# Side-chain changes in a minibinder for a nucleotidyl transferase domain

The target is a polymerase nucleotidyl transferase domain-containing protein from Actinomycetes.

Target sequence: MDLRNRWSILNELCRCAERFPGLELWAFGSMLRSEKPNDLDILIVYNDRADLVALRAMGFWEVTVPAVDIIAMTFDEEHHYKFIELTGALRLYPAV

Starting binder sequence: NKEEEEKLLKKNLAKARKLVREGIKEGKPANVVAKMDVKEKTAKEMAEKILEAIDEIVSKNPEYEIGFVQFEKFGKIWYLSVWVPPKE

Computed backbone of the complex, before any changes:
């Protein structure tokens, strides 16, 4: 049910994101419809680019299977593109 | 080396074309991420070719557009991210 429970790498990614309270993580793509997706599509929404850079520098998810594919944008960009709405993305972090 | 770079480019092009075509066929947005563990100059050349391939497909589908493009390095890897949604 919870995507973080299904994919332990996503739980670990969210734990890393806790160090940066201004970030949000969202899951989208085929993983929302399939138990065997080719990749795990993750949106990072940020205000402070330094937080994005620091999180992505940890990077241990880059060598996992399924692959974690990250796209990142600011909150202003997400508002402009309506990415979450158009993809039906589900929030992973913060948990609510 | 050059052979490995050509294989990487072919892999990324195939992935990009597949994802964009599938998204358009299904009436859904497409998201393309290309990962390039190569020198900056080579990554830029690859990104241009990948974006050109995406644009070829998108230009033939007037109900779709390239929403945004990002080209950035994190750690040793260059990333090209391309968002291809239906037009509003």
């Amino acid at each position: 049910m919870d995507l973080r429970n299904r994919w332990s790498i996503l739980n670990e990614l969210c734990r890393c994101a806790e160090r940066f309270p201004g970030l949000e993580l969202w899951a989208f793509g085929s993983m929302l419809r399939s138990e065997k997706p080719n990749d795990l599509d993750i949106l990072i929404v940020y205000n402070d680019r330094a937080d994005l850079v620091a999180l992505r520098a940890m990077g241990f998810w880059e060598v996992t299977v399924p692959a974690v594919d990250i796209i990142a944008m600011t909150f202003d960009e997400e508002h402009h593109y309506k990415f979450i709405e158009l993809t039906g993305a589900l929030r992973l972090y913060p948990a609510v | 080396n050059k052979e490995e770079e050509e294989k990487l480019l072919k892999k990324n092009l195939a992935k990009a074309r597949k994802l964009v075509r599938e998204g358009i066929k299904e009436g859904k947005p497409a998201n393309v991420v290309a990962k390039m563990d190569v020198k900056e100059k080579t990554a830029k050349e690859m990104a241009e070719k990948i974006l050109e391939a995406i644009d070829e497909i998108v230009s033939k589908n007037p109900e779709y557009e390239i929403g945004f493009v990002q080209f950035e390095k994190f750690g040793k890897i260059w990333y090209l991210s391309v968002w291809v949604p239906p037009k509003e």

All structures and binding changes here are computational predictions rather than measurements.

## 1. Phenylalanine 68 to alanine

Mutating the binder's phenylalanine 68 to alanine is predicted to impair binding severely relative to the starting design, our initial reference. From strand 2, Phe68 rests against target Ile71, Met73 and Tyr81. The variant cannot be placed with confidence, probably because a methyl group leaves this hydrophobic patch uncovered.

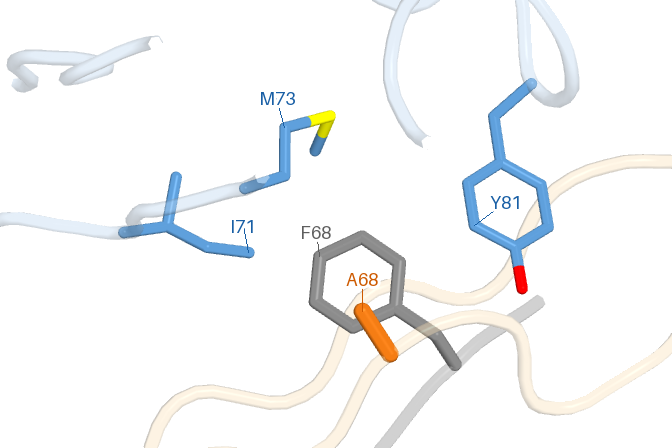
Phenylalanine 68 to alanine, with the old side chain gray, the new one orange, and target Ile71, Met73 and Tyr81 blue. Here and below, any dashes link polar atoms that lie close in one sampled model; the text counts only contacts that most of the models share.

## 2. Glutamate 88 to arginine

Changing glutamate 88 to arginine leaves computed binding about the same. The binder's terminal glutamate has no steady partner. Arginine hydrogen-bonds to the backbone of target His80, but binder Gln70 loses its bond to the backbone of target Ala72, perhaps an even trade. The reference stays.

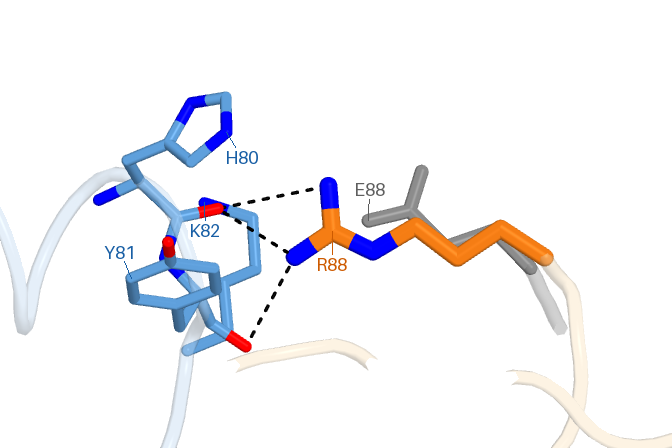
Glutamate 88 to arginine, beside target His80, Tyr81 and Lys82.

## 3. Lysine 28 to leucine

The loop mutation lysine 28 to leucine has little predicted effect and is not kept. It removes a positive charge near target Arg33, which leucine only grazes. Any relief from repulsion may be offset as the backbone of binder Gly67 loses its hydrogen bond to target Tyr81.

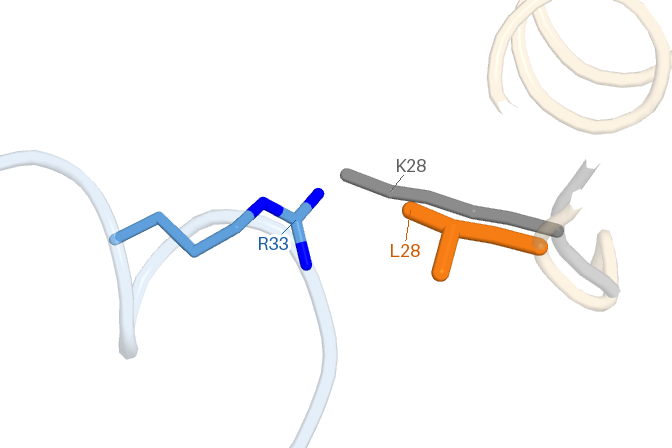
Lysine 28 to leucine, near target Arg33.

## 4. Serine 81 to tyrosine

On mutating serine 81 to tyrosine, computed binding goes down sharply. The small serine on binder strand 3 fits against target Ile71, whereas the variant has no reliable docked position. There may be too little room for an aromatic ring.

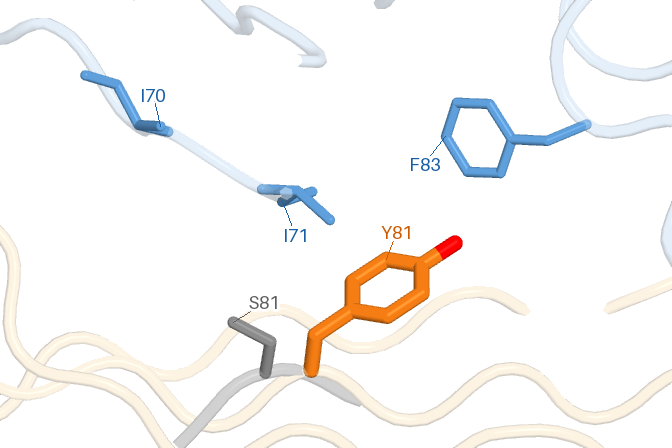
Serine 81 to tyrosine, with target Ile70, Ile71 and Phe83.

## 5. Arginine 17 to lysine

Predicted binding holds steady when we change arginine 17 to lysine. This helix 1 position keeps its positive charge, and neither side chain makes lasting contact with the target. The starting design remains the reference.

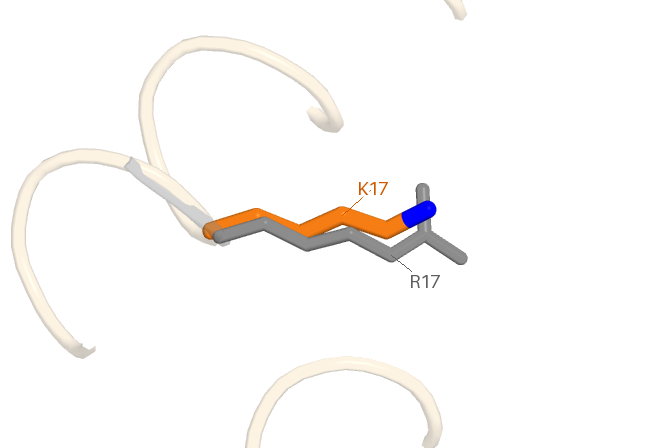
Arginine 17 to lysine, with no target residue close enough to draw.

## 6. Asparagine 31 to phenylalanine

Mutating asparagine 31 to phenylalanine is predicted to impair binding. Asn31, on binder strand 1, lies against target Phe28. Although aromatic rings can pair favorably, this variant yields no dependable bound arrangement, suggesting that the new ring is too bulky.

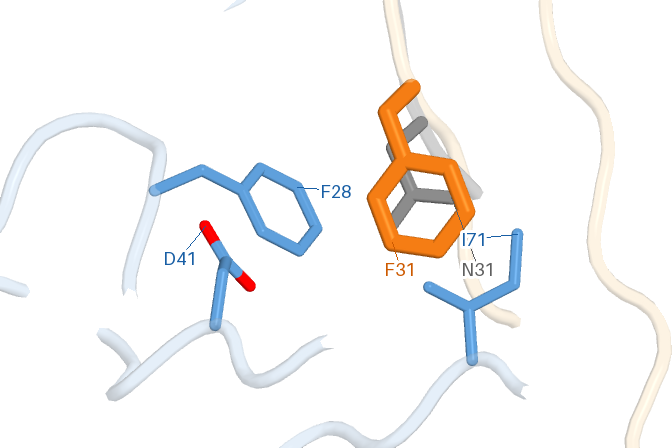
Asparagine 31 to phenylalanine, with target Phe28, Asp41 and Ile71.

## 7. Tryptophan 83 to phenylalanine

Changing tryptophan 83 to phenylalanine is predicted to improve binding greatly. On binder strand 3, tryptophan contacts target Phe83, Leu86 and Thr87; phenylalanine retains target Phe83 and Leu86, while binder Gln70 loses its hydrogen bond to target Ala72. The smaller ring may fit this largely nonpolar surface more comfortably, though the contacts alone do not explain the gain. This variant becomes the reference.

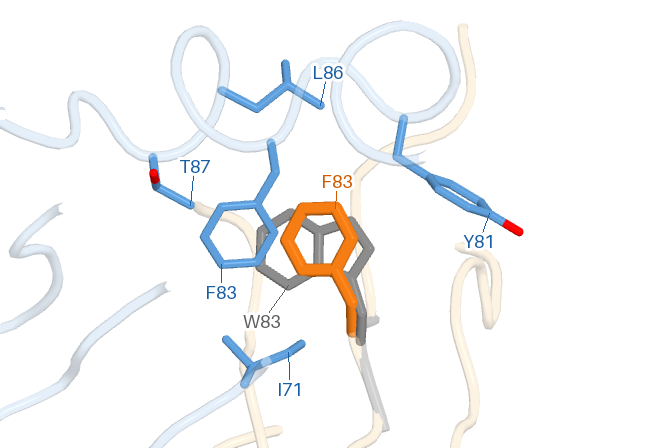
Tryptophan 83 to phenylalanine, among target Ile71, Tyr81, Phe83, Leu86 and Thr87.

## 8. Asparagine 31 to glycine

With asparagine 31 mutated to glycine, computed binding falls steeply. In the reference, Asn31 touches target Phe28 and Ile71, but glycine hardly reaches Ile71. Binder Lys35 and Ile77 also lose contact with target Glu62. Removing the side chain probably leaves a gap and may loosen the strand.

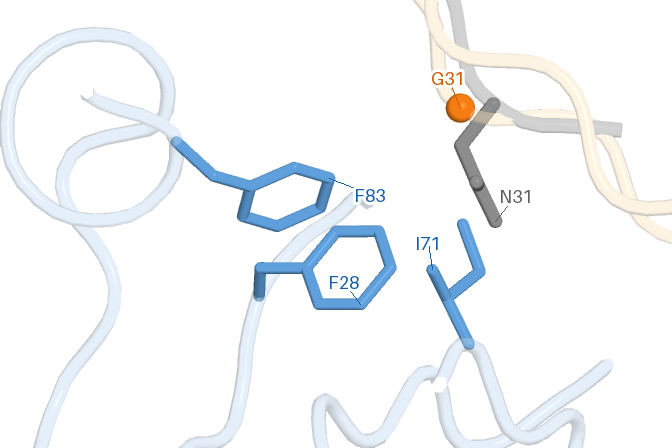
Asparagine 31 to glycine, facing target Phe28, Ile71 and Phe83.

## 9. Glycine 67 to lysine

Changing glycine 67 to lysine on strand 2 lowers predicted binding. A backbone hydrogen bond to target Tyr81 gives way to packing against it. Other contacts shift both ways: binder Glu26 gains a salt bridge to target Arg33, for example, while binder Pro29 leaves target Leu86. Accommodating lysine may nudge the binder into a poorer fit.

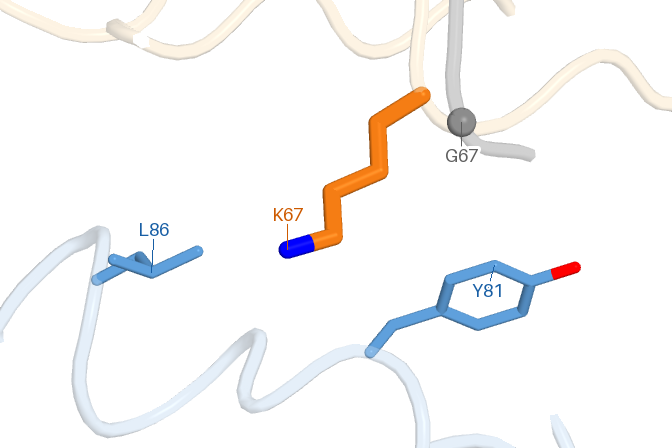
Glycine 67 to lysine, near target Tyr81 and Leu86.

## 10. Phenylalanine 83 to proline

Mutating the binder's phenylalanine 83 to proline brings a large predicted loss of binding. The ring that meets target Phe83 and Leu86 is gone, and the variant's placement becomes uncertain. Proline also lacks a backbone amide hydrogen and may disrupt strand 3.

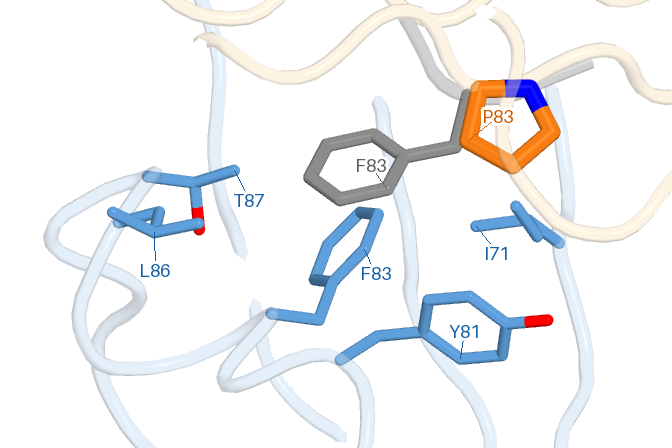
Phenylalanine 83 to proline, overlaid on the earlier design's pose, with target Phe83, Leu86 and Thr87.

## 11. Phenylalanine 68 to valine

When we mutate phenylalanine 68 to valine, computed binding drops far below the reference. As with alanine, no trustworthy complex emerges. Valine is hydrophobic and suits strands, but appears too short to span target Ile71, Met73 and Tyr81 as the ring does.

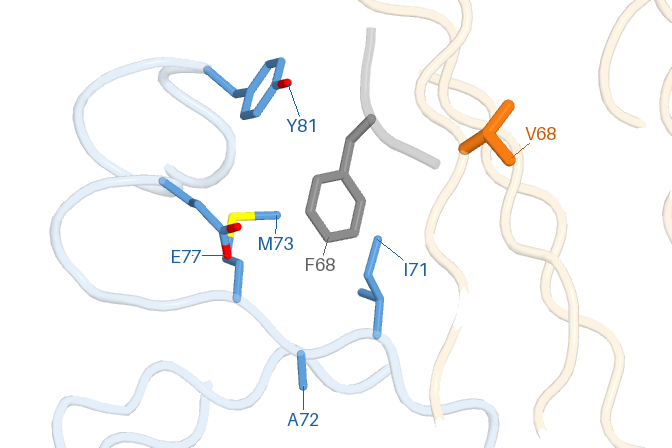
Phenylalanine 68 to valine, overlaid on the earlier design's pose, with target Ile71, Met73 and Tyr81.

## 12. Glutamine 70 to arginine

On changing glutamine 70 to arginine, computed binding goes up. In the reference, this strand 2 glutamine only brushes target Ala72. The longer, positively charged arginine forms a salt bridge with target Glu77, which seems to outweigh lost packing by binder Lys35 and Ile77. The mutation joins Phe83 in the new reference.

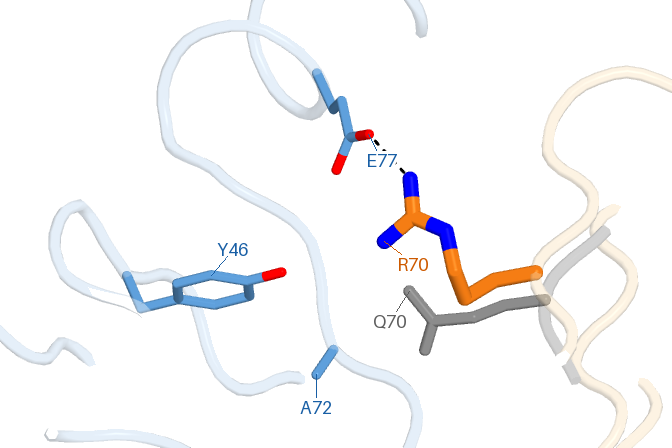
Glutamine 70 to arginine, with target Tyr46, Ala72 and Glu77.

## 13. Asparagine 31 to valine

Mutating asparagine 31 to valine is predicted to improve binding. Valine preserves the contacts with target Phe28 and Ile71 and adds target Phe83. Given the results for glycine and phenylalanine, this hydrophobic spot seems to favor a compact nonpolar side chain. Val31 is carried forward in the reference.

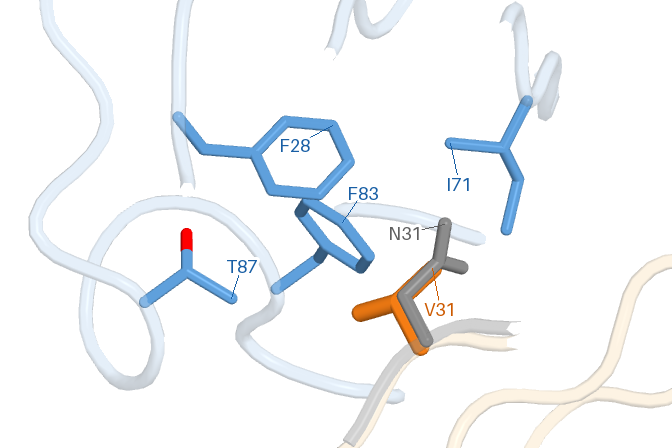
Asparagine 31 to valine, among target Phe28, Ile71, Phe83 and Thr87.

## 14. Glutamate 88 to arginine

Made in the updated reference, glutamate 88 to arginine again scarcely alters predicted binding and is left out. Where glutamate has no stable contact, arginine skims target His80 and Lys82, and binder Phe83 slips off target Thr87. The chain end appears too peripheral to matter much.

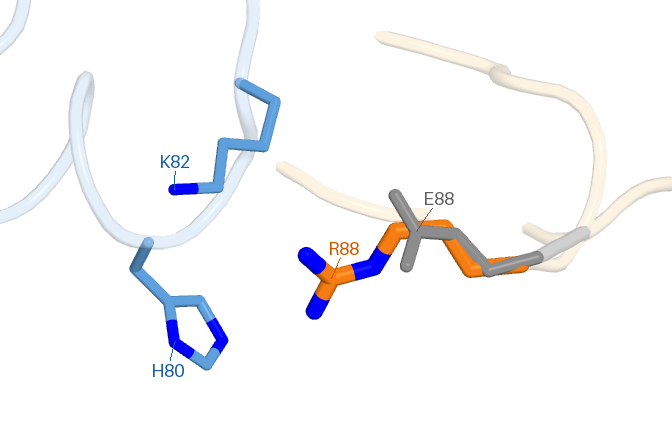
Glutamate 88 to arginine, beside target His80 and Lys82.

## 15. Valine 33 to isoleucine

Changing valine 33 to isoleucine on strand 1 leaves computed binding essentially level. Valine lightly touches target Ile70 and Ile71, while isoleucine settles against both and Asp69. However, the salt bridge from binder Lys35 to target Glu62 becomes simple packing, possibly cancelling the benefit. The reference keeps valine.

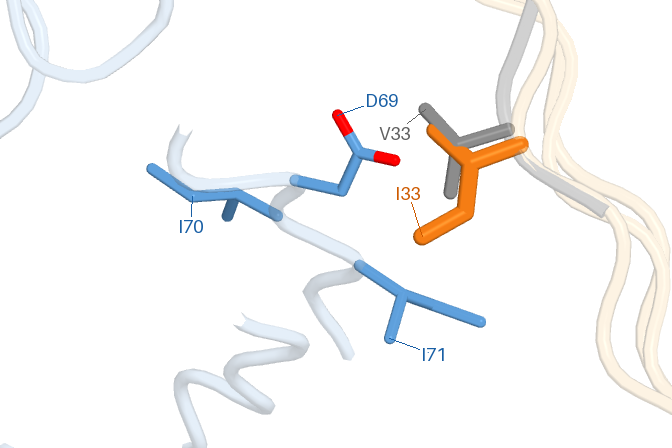
Valine 33 to isoleucine, opposite target Asp69, Ile70 and Ile71.

## 16. Lysine 44 to glutamate

The charge reversal lysine 44 to glutamate is predicted to be roughly neutral and is not adopted. Neither residue at this helix 2 position engages the target steadily. Binder Phe83 loses contact with target Thr87, apparently at little cost.

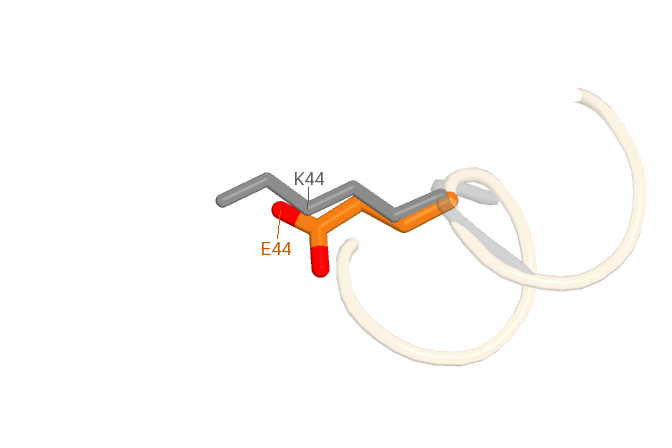
Lysine 44 to glutamate, with no target residue near enough to show.

## 17. Tyrosine 79 to arginine

After mutation of tyrosine 79 to arginine, computed binding goes down. The strand 3 tyrosine leans on target Arg56 and hydrogen-bonds to target Glu62; arginine instead lies against target Ile70. Binder Glu72 gains a salt bridge to target Arg56, but binder Lys35 loses its bridge to target Glu62, and nearby packing rearranges. The new contacts seem not to repay those lost, and tyrosine stays.

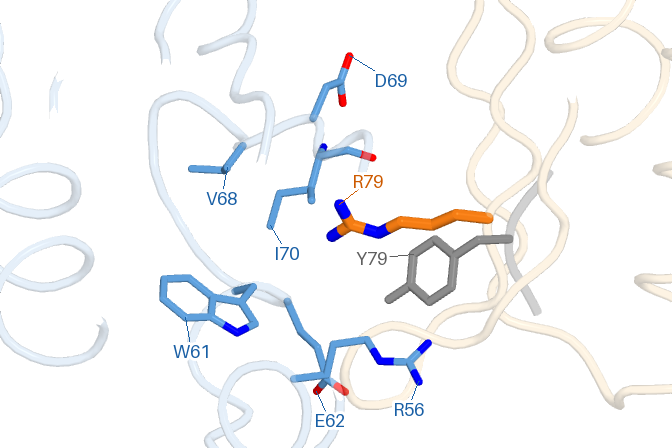
Tyrosine 79 to arginine, with target residues including Arg56, Trp61, Glu62 and Ile70.

## 18. Lysine 35 to arginine

Mutating lysine 35 to arginine on strand 1 makes little difference to predicted binding. Lysine's salt bridge to target Glu62 gives way to glancing contact with target Glu62 and Val63, and binder Tyr79 trades its hydrogen bond to that glutamate for packing. New contact between binder Val33 and target Asp69 may compensate. The reference is unchanged.

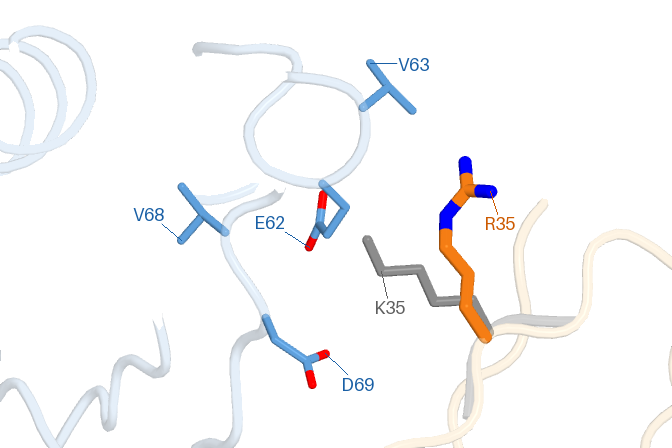
Lysine 35 to arginine, near target Glu62, Val63, Val68 and Asp69.

## 19. Serine 81 to isoleucine

Changing serine 81 to isoleucine is predicted to impair binding heavily. Both side chains contact target Ile71, but with isoleucine, binder Val31 loses touch with that residue. The salt bridges from binder Lys15 and Lys35 to target Asp69 and Glu62, respectively, also disappear. As with tyrosine here, extra bulk may wedge the surfaces apart.

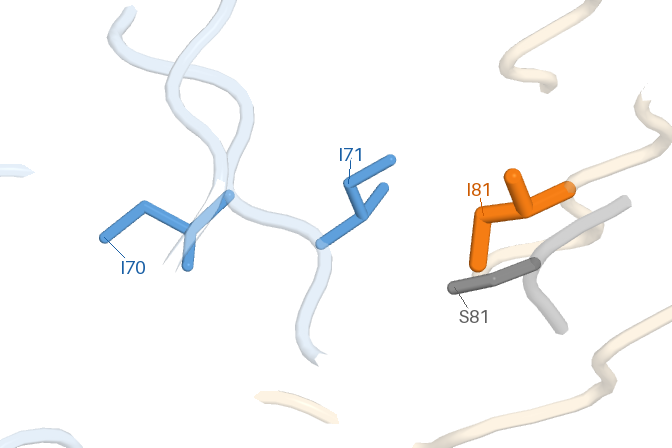
Serine 81 to isoleucine, facing target Ile70 and Ile71.

## What this target wants from a binder

The best design combines tryptophan 83 to phenylalanine, glutamine 70 to arginine and asparagine 31 to valine. Its predicted binding is far better than the starting design's, and its interface is modelled with confidence.

Final binder sequence: NKEEEEKLLKKNLAKARKLVREGIKEGKPAVVVAKMDVKEKTAKEMAEKILEAIDEIVSKNPEYEIGFVRFEKFGKIWYLSVFVPPKE

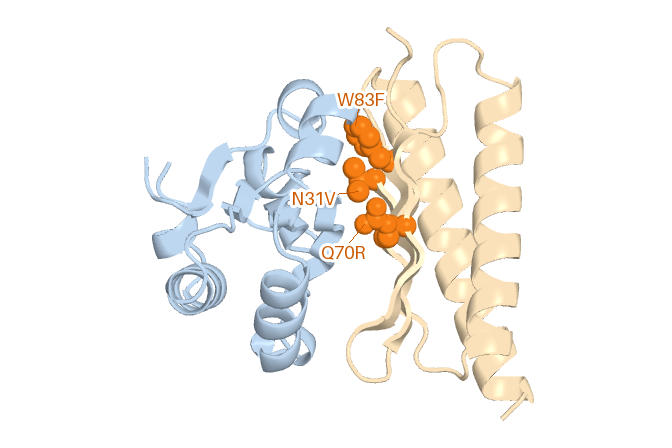
The whole final complex, with the target pale blue, the binder pale orange and side chains that differ from the start as orange spheres.

The predictions favor binder strands that cover the hydrophobic surface around target Ile71 and Phe83 with side chains of well-matched size. On the binder, that means phenylalanine at 68, phenylalanine in preference to tryptophan at 83, compact valine at 31 and small serine at 81. Binder Phe74 adds packing against target Leu52, Val53 and Arg56, though no variant tests it.

Around this core, they favor binder Arg70 paired with target Glu77, and binder Tyr79 meeting target Arg56 and Glu62. Binder Lys15, Lys35 and Glu72 form salt bridges with target Asp69, Glu62 and Arg49, respectively; of these, only Lys35 is varied, and arginine serves about as well.

The predictions argue against shrinking binder position 68, enlarging 81, or placing glycine or phenylalanine at 31, lysine at 67, arginine at 79 or proline at 83. The changes tried at 17, 28, 33, 44 and 88 make little computed difference.